Designing a minibinder against a peptidase inhibitor family I36 protein

The target was a peptidase inhibitor family I36 protein from Streptosporangiales.

Target sequence: MNGIVRRVSLTVAGAAVAAGVTVPVSAAHADEPLPCPRIFGVLCVFTGPNGHGELRLFRHEEQFLAPPVRSAQNQSPLPWCLYRDPGFNGEHREIDRGQTIGDLGFHAHSARPGNCPA

Starting binder: MIKRIGNFLIVIDEEEDKKTAFVLLEEGGQYRAVYIREFAADVSLEEVLKVAEAIARFAAENPDHEKYLQ

Here is the predicted structure of the unmutated complex.
């Protein structure tokens, strides 16, 4: 029912917005927020992509993540670096403060605060 | 809102279309969600909290709580 009202309210998007505005605005975002509790200062991680699987929160470096993680949301004031291998080794991906990554592209087995190595 | 019961942290997030309750177990410097439940947005915060507290107390009293909360 809200969808029907939304379609009528599509006139809010007028002719100017009408055509272009049916473009999925949410799809313009890089990654959707993950279903993390709203706790400041943590890295929120999931074992599966897009917030699927087991949820964990941590504040400190983790040399060995078991089970490994595939998606993350950085709710801390620091960047974090997630690594494919334990002990901060292998392929890596940096997550800036406030950034969400729905699929790291690998299973991360370690993570620490700070930028990834160059 | 956030409330602690022993080694469990309850977090309830309110959104336009739902409320989500998290029951998190503190382990080795991390928190792990042992229970997550979505409620309809019109369920009162007090009712959501009551459910989450009951689960946290049950989990605190039963070391194998995951068997019953899955």
């Amino acid at each position: 029912m809200n969808g029907i009202v939304r379609r009528v309210s599509l006139t809010v998007a007028g002719a100017a917005v009408a055509a272009g505005v049916t473009v999925p605005v949410s799809a313009a975002h890089a990654d959707e927020p993950l279903p993390c509790p709203r706790i400041f200062g943590v890295l929120c991680v999931f074992t599966g992509p897009n917030g699927h699987g087991e949820l964990r929160l941590f504040r400190h470096e983790e040399q060995f993540l078991a089970p490994p993680v595939r998606s993350a949301q950085n709710q801390s004031p620091l960047p974090w670096c997630l690594y494919r291998d334990p002990g901060f080794n292998g392929e890596h991906r940096e997550i800036d403060r406030g950034q969400t990554i729905g699929d790291l592209g690998f299973h991360a087995h370690s993570a620490r605060p700070g930028n990834c190595p160059a | 809102m956030i409330k602690r019961i022993g080694n469990f942290l309850i977090v309830i997030d309110e959104e336009e279309d739902k409320k989500t309750a998290f029951v998190l177990l503190e382990e080795g410097g991390q928190y792990r969600a042992v229970y997550i439940r979505e409620f309809a947005a019109d369920v009162s915060l007090e009712e959501v909290l009551k459910v989450a507290e009951a689960i946290a107390r049950f989990a605190a009293e039963n070391p194998d709580h995951e068997k019953y909360l899955q």

Every structure and outcome described here was predicted by computation, and none was measured in an experiment.

The first candidate made the swap G29D, at a binder loop glycine with no lasting target contact. It was predicted to bind better and became the working design. Asp29 sat near the target's Glu62, normally an unfavorable pairing of like charges, while the binder's Arg32 gained a salt bridge with target Glu54. The benefit may therefore have been indirect.

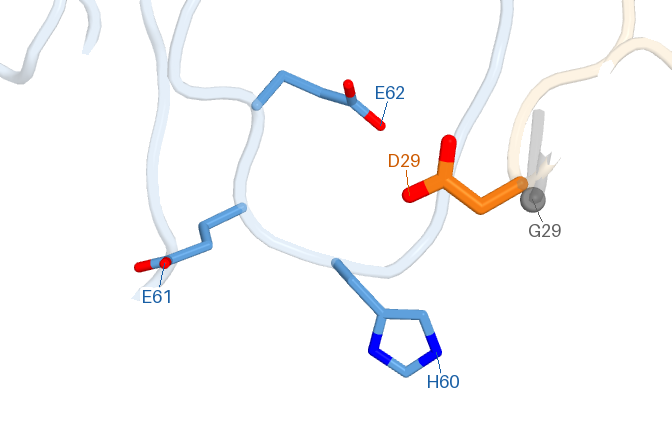
G29D near target His60, Glu61 and Glu62, with the old residue in gray, the new one in orange and the target's residues in blue. Each close-up shows one of several predicted models, with close polar atoms joined by dashes; only those that persist from model to model count as bonds in the text.

Next came D13E in the binder's second strand, where Asp13 lay against target Arg38 and hydrogen-bonded to its backbone. The modelled interaction got much weaker, and the swap was dropped. Glu13 kept that bond, added a salt bridge with Arg38 and reached target Pro37, so the contacts did not explain the loss. Perhaps the extra methylene fitted only with strain.

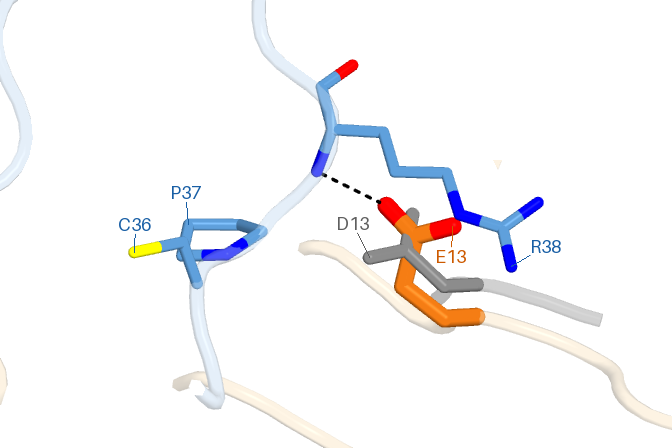
D13E beside target Cys36, Pro37 and Arg38.

F22E and Q30M were tried together. Phe22, in the binder's third strand, covered target Pro35, Cys36 and Pro37. Gln30, in the fourth, touched target Phe58 and Glu62 and hydrogen-bonded to the latter. The pair was predicted to diminish binding sharply and was discarded. No reliable binding arrangement emerged. Putting a charge on a largely nonpolar patch was a plausible cause, though the two swaps could not be separated.

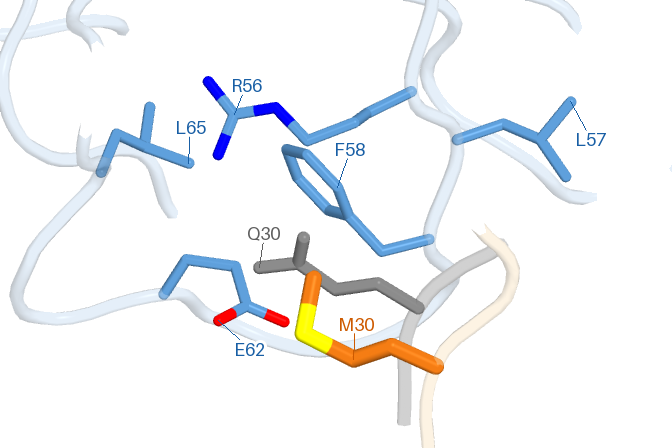
Q30M overlaid on the earlier pose, near target Arg56, Phe58 and Glu62.

Another candidate combined E15W, Y31V and A33W. The binder's second-strand Glu15 formed a salt bridge with target Arg38, while its fourth-strand Tyr31 and Ala33 rested on target Leu57 and Leu55, respectively, and paired with them through backbone hydrogen bonds. This version was predicted to bind far worse and was set aside. Its position on the target was uncertain. A tryptophan in place of the small Ala33 may have crowded the paired strands, but losing the tyrosine ring or the salt bridge could also have mattered.

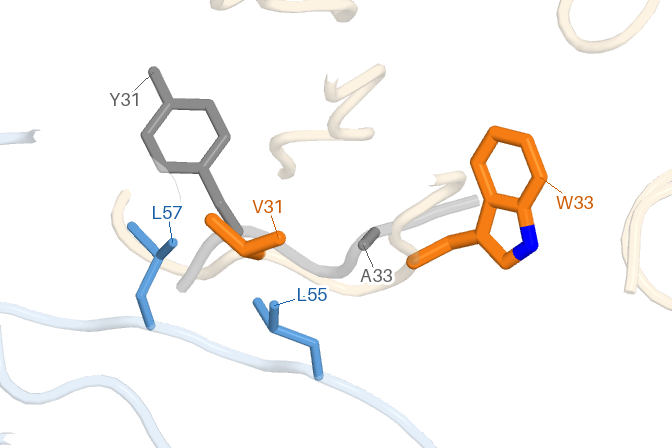
Y31V and A33W superimposed on the earlier pose, with target Leu55 and Leu57.

Q30Y and D42S replaced the glutamine that touched target Phe58 and Glu62, and a loop aspartate with no regular partner. Predicted binding stayed about the same, so neither was kept. Tyr30 lay against target Arg56 and Phe58, and binder Leu24 picked up target Leu57. The new packing may have offset the lost hydrogen bond to Glu62.

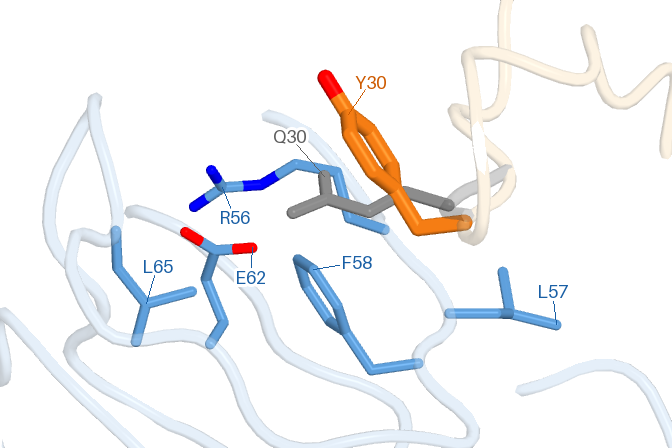
Q30Y among target Arg56, Leu57, Phe58 and Glu62.

D13N and Q30G changed the aspartate bonded to target Arg38's backbone and that same glutamine. Together they were predicted to boost binding, and both entered the working design. Asn13 hydrogen-bonded to the backbones of both target Cys36 and Arg38, plausibly because an amide can donate as well as accept. Gly30 only grazed target Leu57, but binder Asp29 gained a hydrogen bond to target His60, and binder Leu24 met target Pro37. Binder Arg32 lost its salt bridge with target Glu54. Either swap, or both, could have supplied the gain.

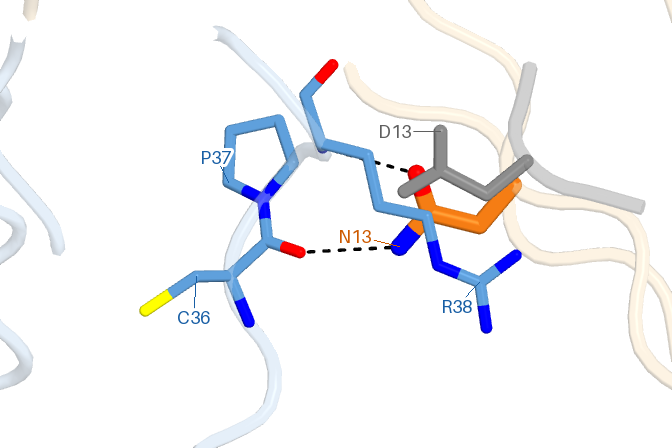
D13N next to target Cys36, Pro37 and Arg38.

D42S was then tested alone, at the loop aspartate that had no stable contact. The modelled interaction was essentially unchanged, and Asp42 stayed. Ser42 did not engage the target either, consistent with a position outside the interface.

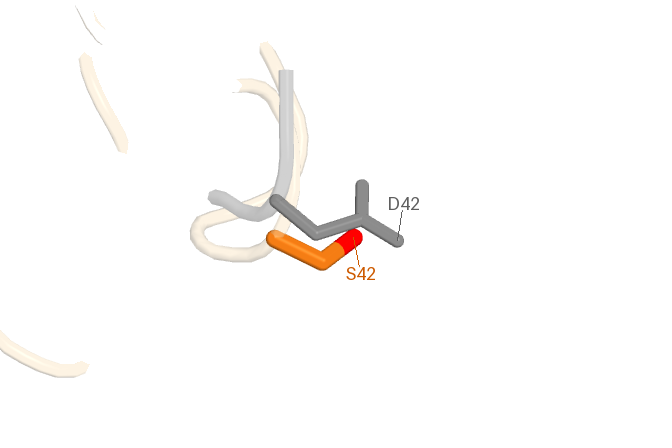
D42S, with no target residue near enough to draw.

E15D came paired with E46K. In the working design, Glu15 now only brushed target Arg38, and Glu46, in the binder's helix, had no persistent contact. The candidate was predicted to bind about equally well and was not adopted. Asp15 made a salt bridge with Arg38, while Lys46 found no partner. The bridge may have been worth little, as is common for charge pairs exposed to water.

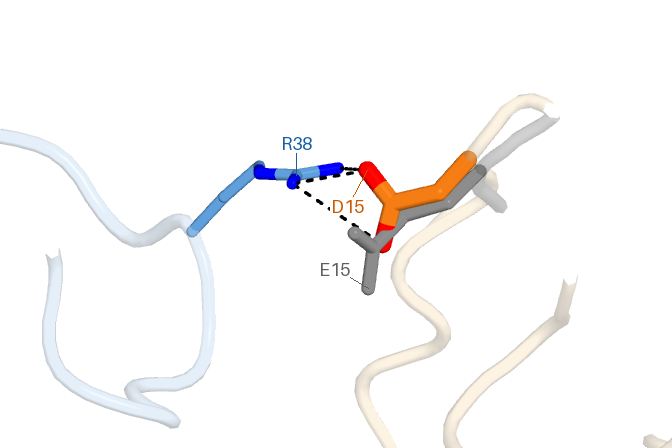
E15D beside target Arg38.

V11F, F22W and Y31W altered three packing residues. The binder's second-strand Val11 touched target Pro37 and Ile39, its Phe22 covered target Pro35 through Pro37 and now Leu55, and its Tyr31 paired with target Leu57. The modelled interaction became far weaker, and all three were rejected. The binder could not be placed with confidence. Since every swap added bulk, crowding was a reasonable guess.

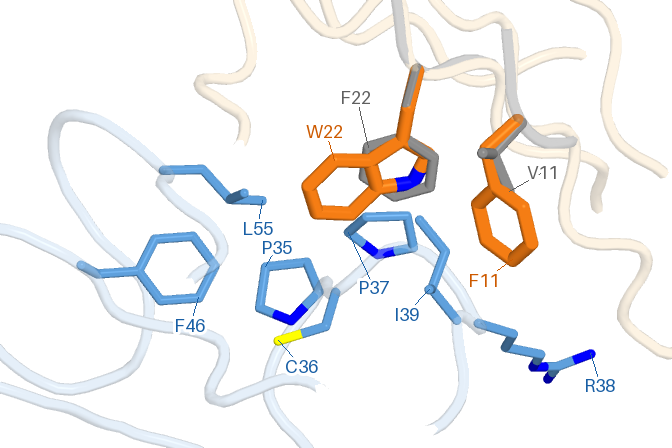
F22W and V11F laid over the earlier pose, around target Pro35, Pro37, Ile39 and Leu55.

N13I replaced the asparagine that bonded to the backbones of target Cys36 and Arg38. It was predicted to diminish binding greatly, so Asn13 remained. Ile13 touched target Pro37 and Arg38 without hydrogen-bonding, and neighboring binder Glu14 lost its backbone hydrogen bond to Arg38. Nonpolar contact apparently could not substitute for those polar links.

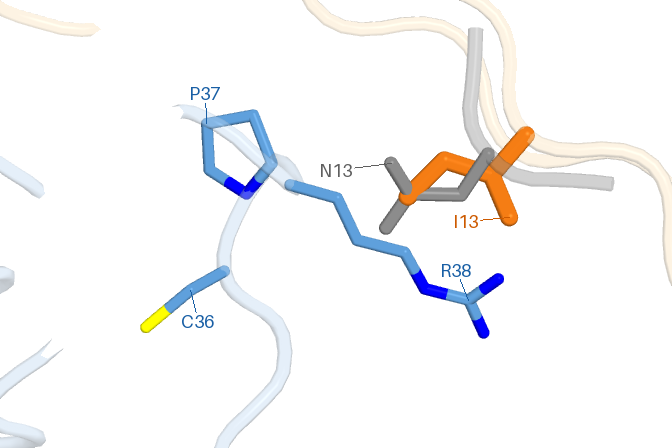
N13I against target Cys36, Pro37 and Arg38.

The next candidate carried I2M, E15D and Y35W. Ile2 and Tyr35, in the binder's first and fourth strands, had no consistent target contact, and Glu15 just reached target Arg38. The modelled interaction got stronger, making this the working design. The binder shifted on the target, with Met2 meeting target Ile39 and Asp15 forming a salt bridge to Arg38, while Trp35 stayed unengaged. Because E15D had brought no gain alongside E46K, the methionine's hydrophobic contact was an appealing explanation, but no candidate isolated it.

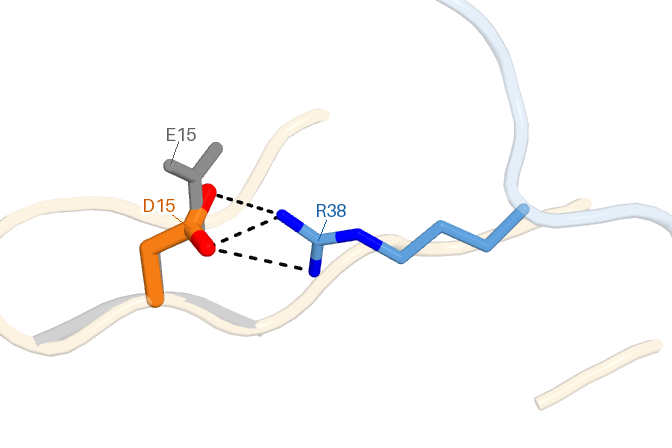
E15D and target Arg38, with the old binder overlaid on the new pose.

E27D shortened a third-strand glutamate that formed a salt bridge with target Arg56. Predicted binding hardly moved, and Glu27 was retained. Asp27 preserved the bridge despite a shift in pose, suggesting that either length of acid could serve here.

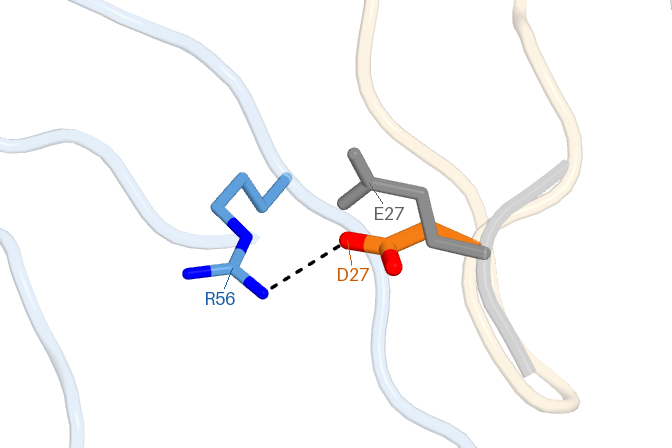
E27D beside target Arg56.

N13V, F22I and V51I followed. Binder Asn13 held the target backbone at Cys36 and Arg38, binder Phe22 lay over target Pro35 through Pro37 and Leu55, and Val51, in the binder's helix, had no sustained contact. The trio was predicted to bind much worse and went no further. There was no dependable pose to inspect. Losing both the amide and the aromatic ring probably mattered more than the helix swap.

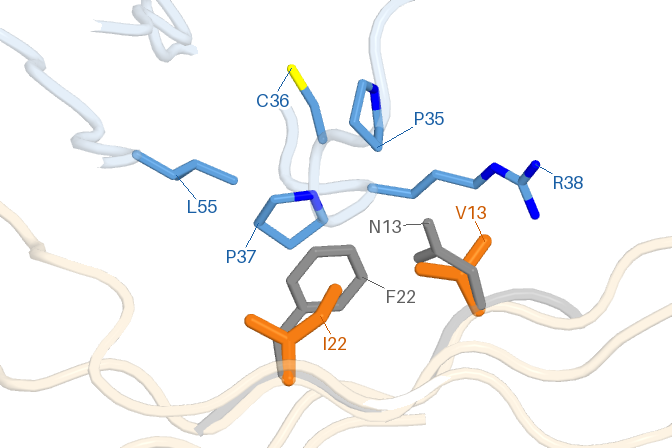
F22I and N13V mapped onto the earlier pose, with target Pro35 through Arg38 and Leu55.

V11I, F22W and D29E changed the valine on target Pro37 and Ile39, the same phenylalanine, and the loop aspartate, which by now had a backbone hydrogen bond to target Arg59 as well as its bond to His60. The combination was predicted to diminish binding and was not kept. Ile11 retained the valine's contacts, Trp22 bonded to target Pro35's backbone but left Leu55, and Glu29 scarcely reached His60. The pose moved, and binder Met2, Glu14 and Leu24 lost their links to target Ile39, Arg38 and Pro37, respectively. The larger side chains may have nudged the binder out of its close fit.

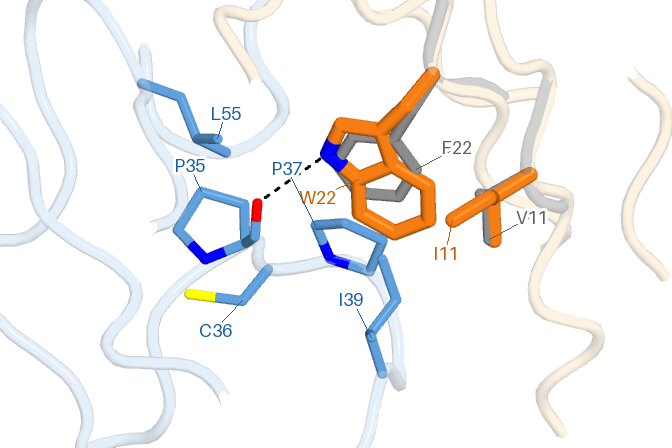
F22W and V11I near target Pro35, Pro37, Ile39 and Leu55, with the old binder superimposed on the new pose.

N13W and Y31F replaced the asparagine at target Cys36 and Arg38 and the tyrosine paired with target Leu57. A much weaker modelled interaction resulted, leaving the working design unchanged. No trustworthy placement was found. The bulky tryptophan seemed a likelier cause than the loss of a hydroxyl, although neither was tested alone.

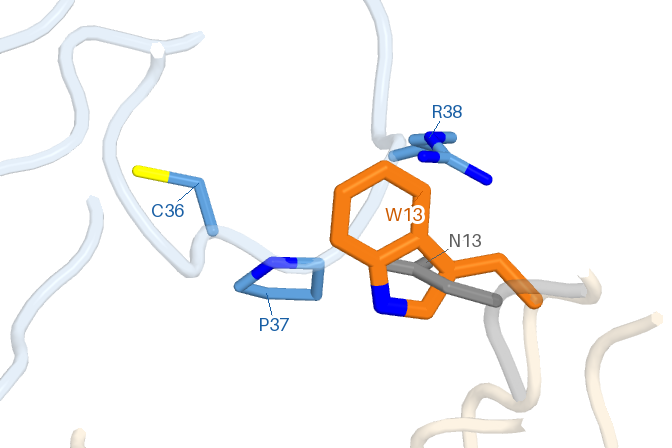
N13W overlaid on the earlier pose, beside target Cys36, Pro37 and Arg38.

F22R changed only the ring that covered target Pro35, Cys36, Pro37 and Leu55. This candidate was predicted to bind far worse and was dropped. It had no convincing pose, suggesting that a flexible, charged side chain could not replace a flat hydrophobic one on this patch.

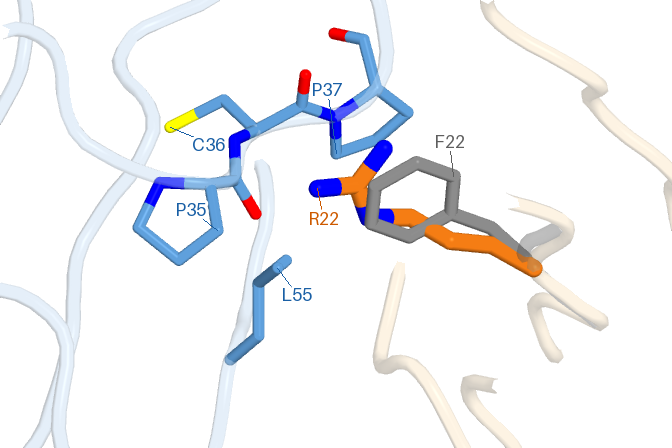
F22R placed on the earlier pose, with target Pro35, Cys36, Pro37 and Leu55.

N13M exchanged the asparagine bonded to target Cys36 and Arg38 for methionine. It was predicted to bind worse, and Asn13 was kept. Met13 lay along target Cys36 through Arg38 without hydrogen bonds. Binder Met2 and Val11 both lost target Ile39, and binder Glu14 lost its bond to Arg38. Flexibility may have made methionine less disruptive than isoleucine, but the site appeared to prefer a short polar residue.

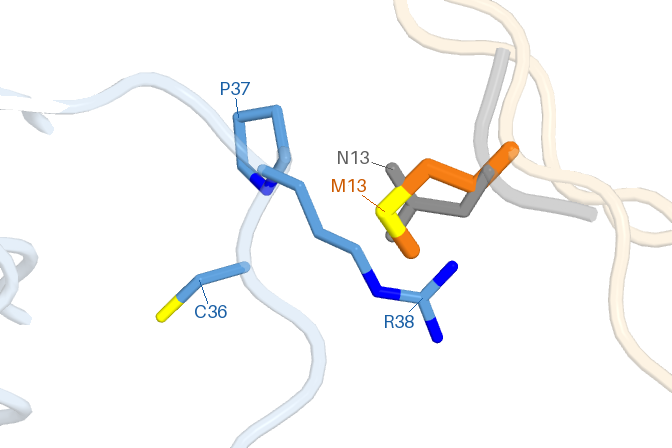
N13M alongside target Cys36, Pro37 and Arg38.

The best design overall carried I2M, D13N, E15D, G29D, Q30G and Y35W. It was predicted to bind far better than the starting binder, with a confidently modelled interface.

Final binder: MMKRIGNFLIVINEDEDKKTAFVLLEEGDGYRAVWIREFAADVSLEEVLKVAEAIARFAAENPDHEKYLQ

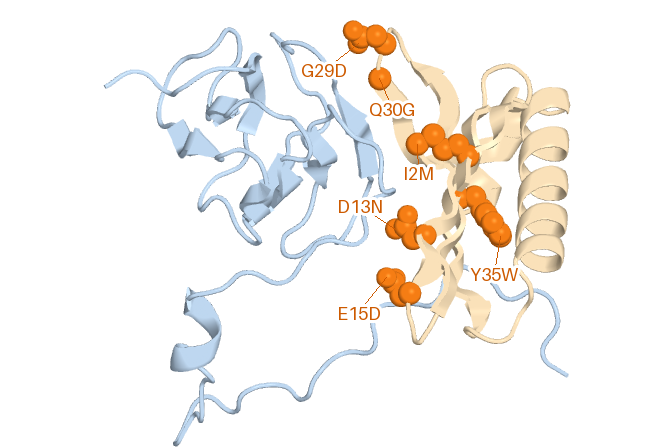
The whole final complex, with the target in pale blue, the binder in pale orange and side chains that differ from the start as orange spheres.

For this target, the predictions favored a binder that paired with the strand at Leu55 to Leu57 and closely fitted the loop from Pro35 to Ile39. Binder Tyr31 and Ala33 supplied the backbone pairing. On the loop, the favored binder residues were phenylalanine at 22, moderately sized hydrophobic side chains at 2, 11 and 24, and a short hydrogen-bonding residue at 13, which was asparagine in the best design. Around these, binder acids at 15 and 27 met target Arg38 and Arg56, with little sensitivity to length, and binder Asp29, beside Gly30, engaged target Arg59 and His60.

The predictions argued against charge at binder position 22, longer or nonpolar side chains at 13, and enlarging several packing residues at once. They also showed that an added salt bridge or hydrogen bond did not by itself ensure stronger modelled binding.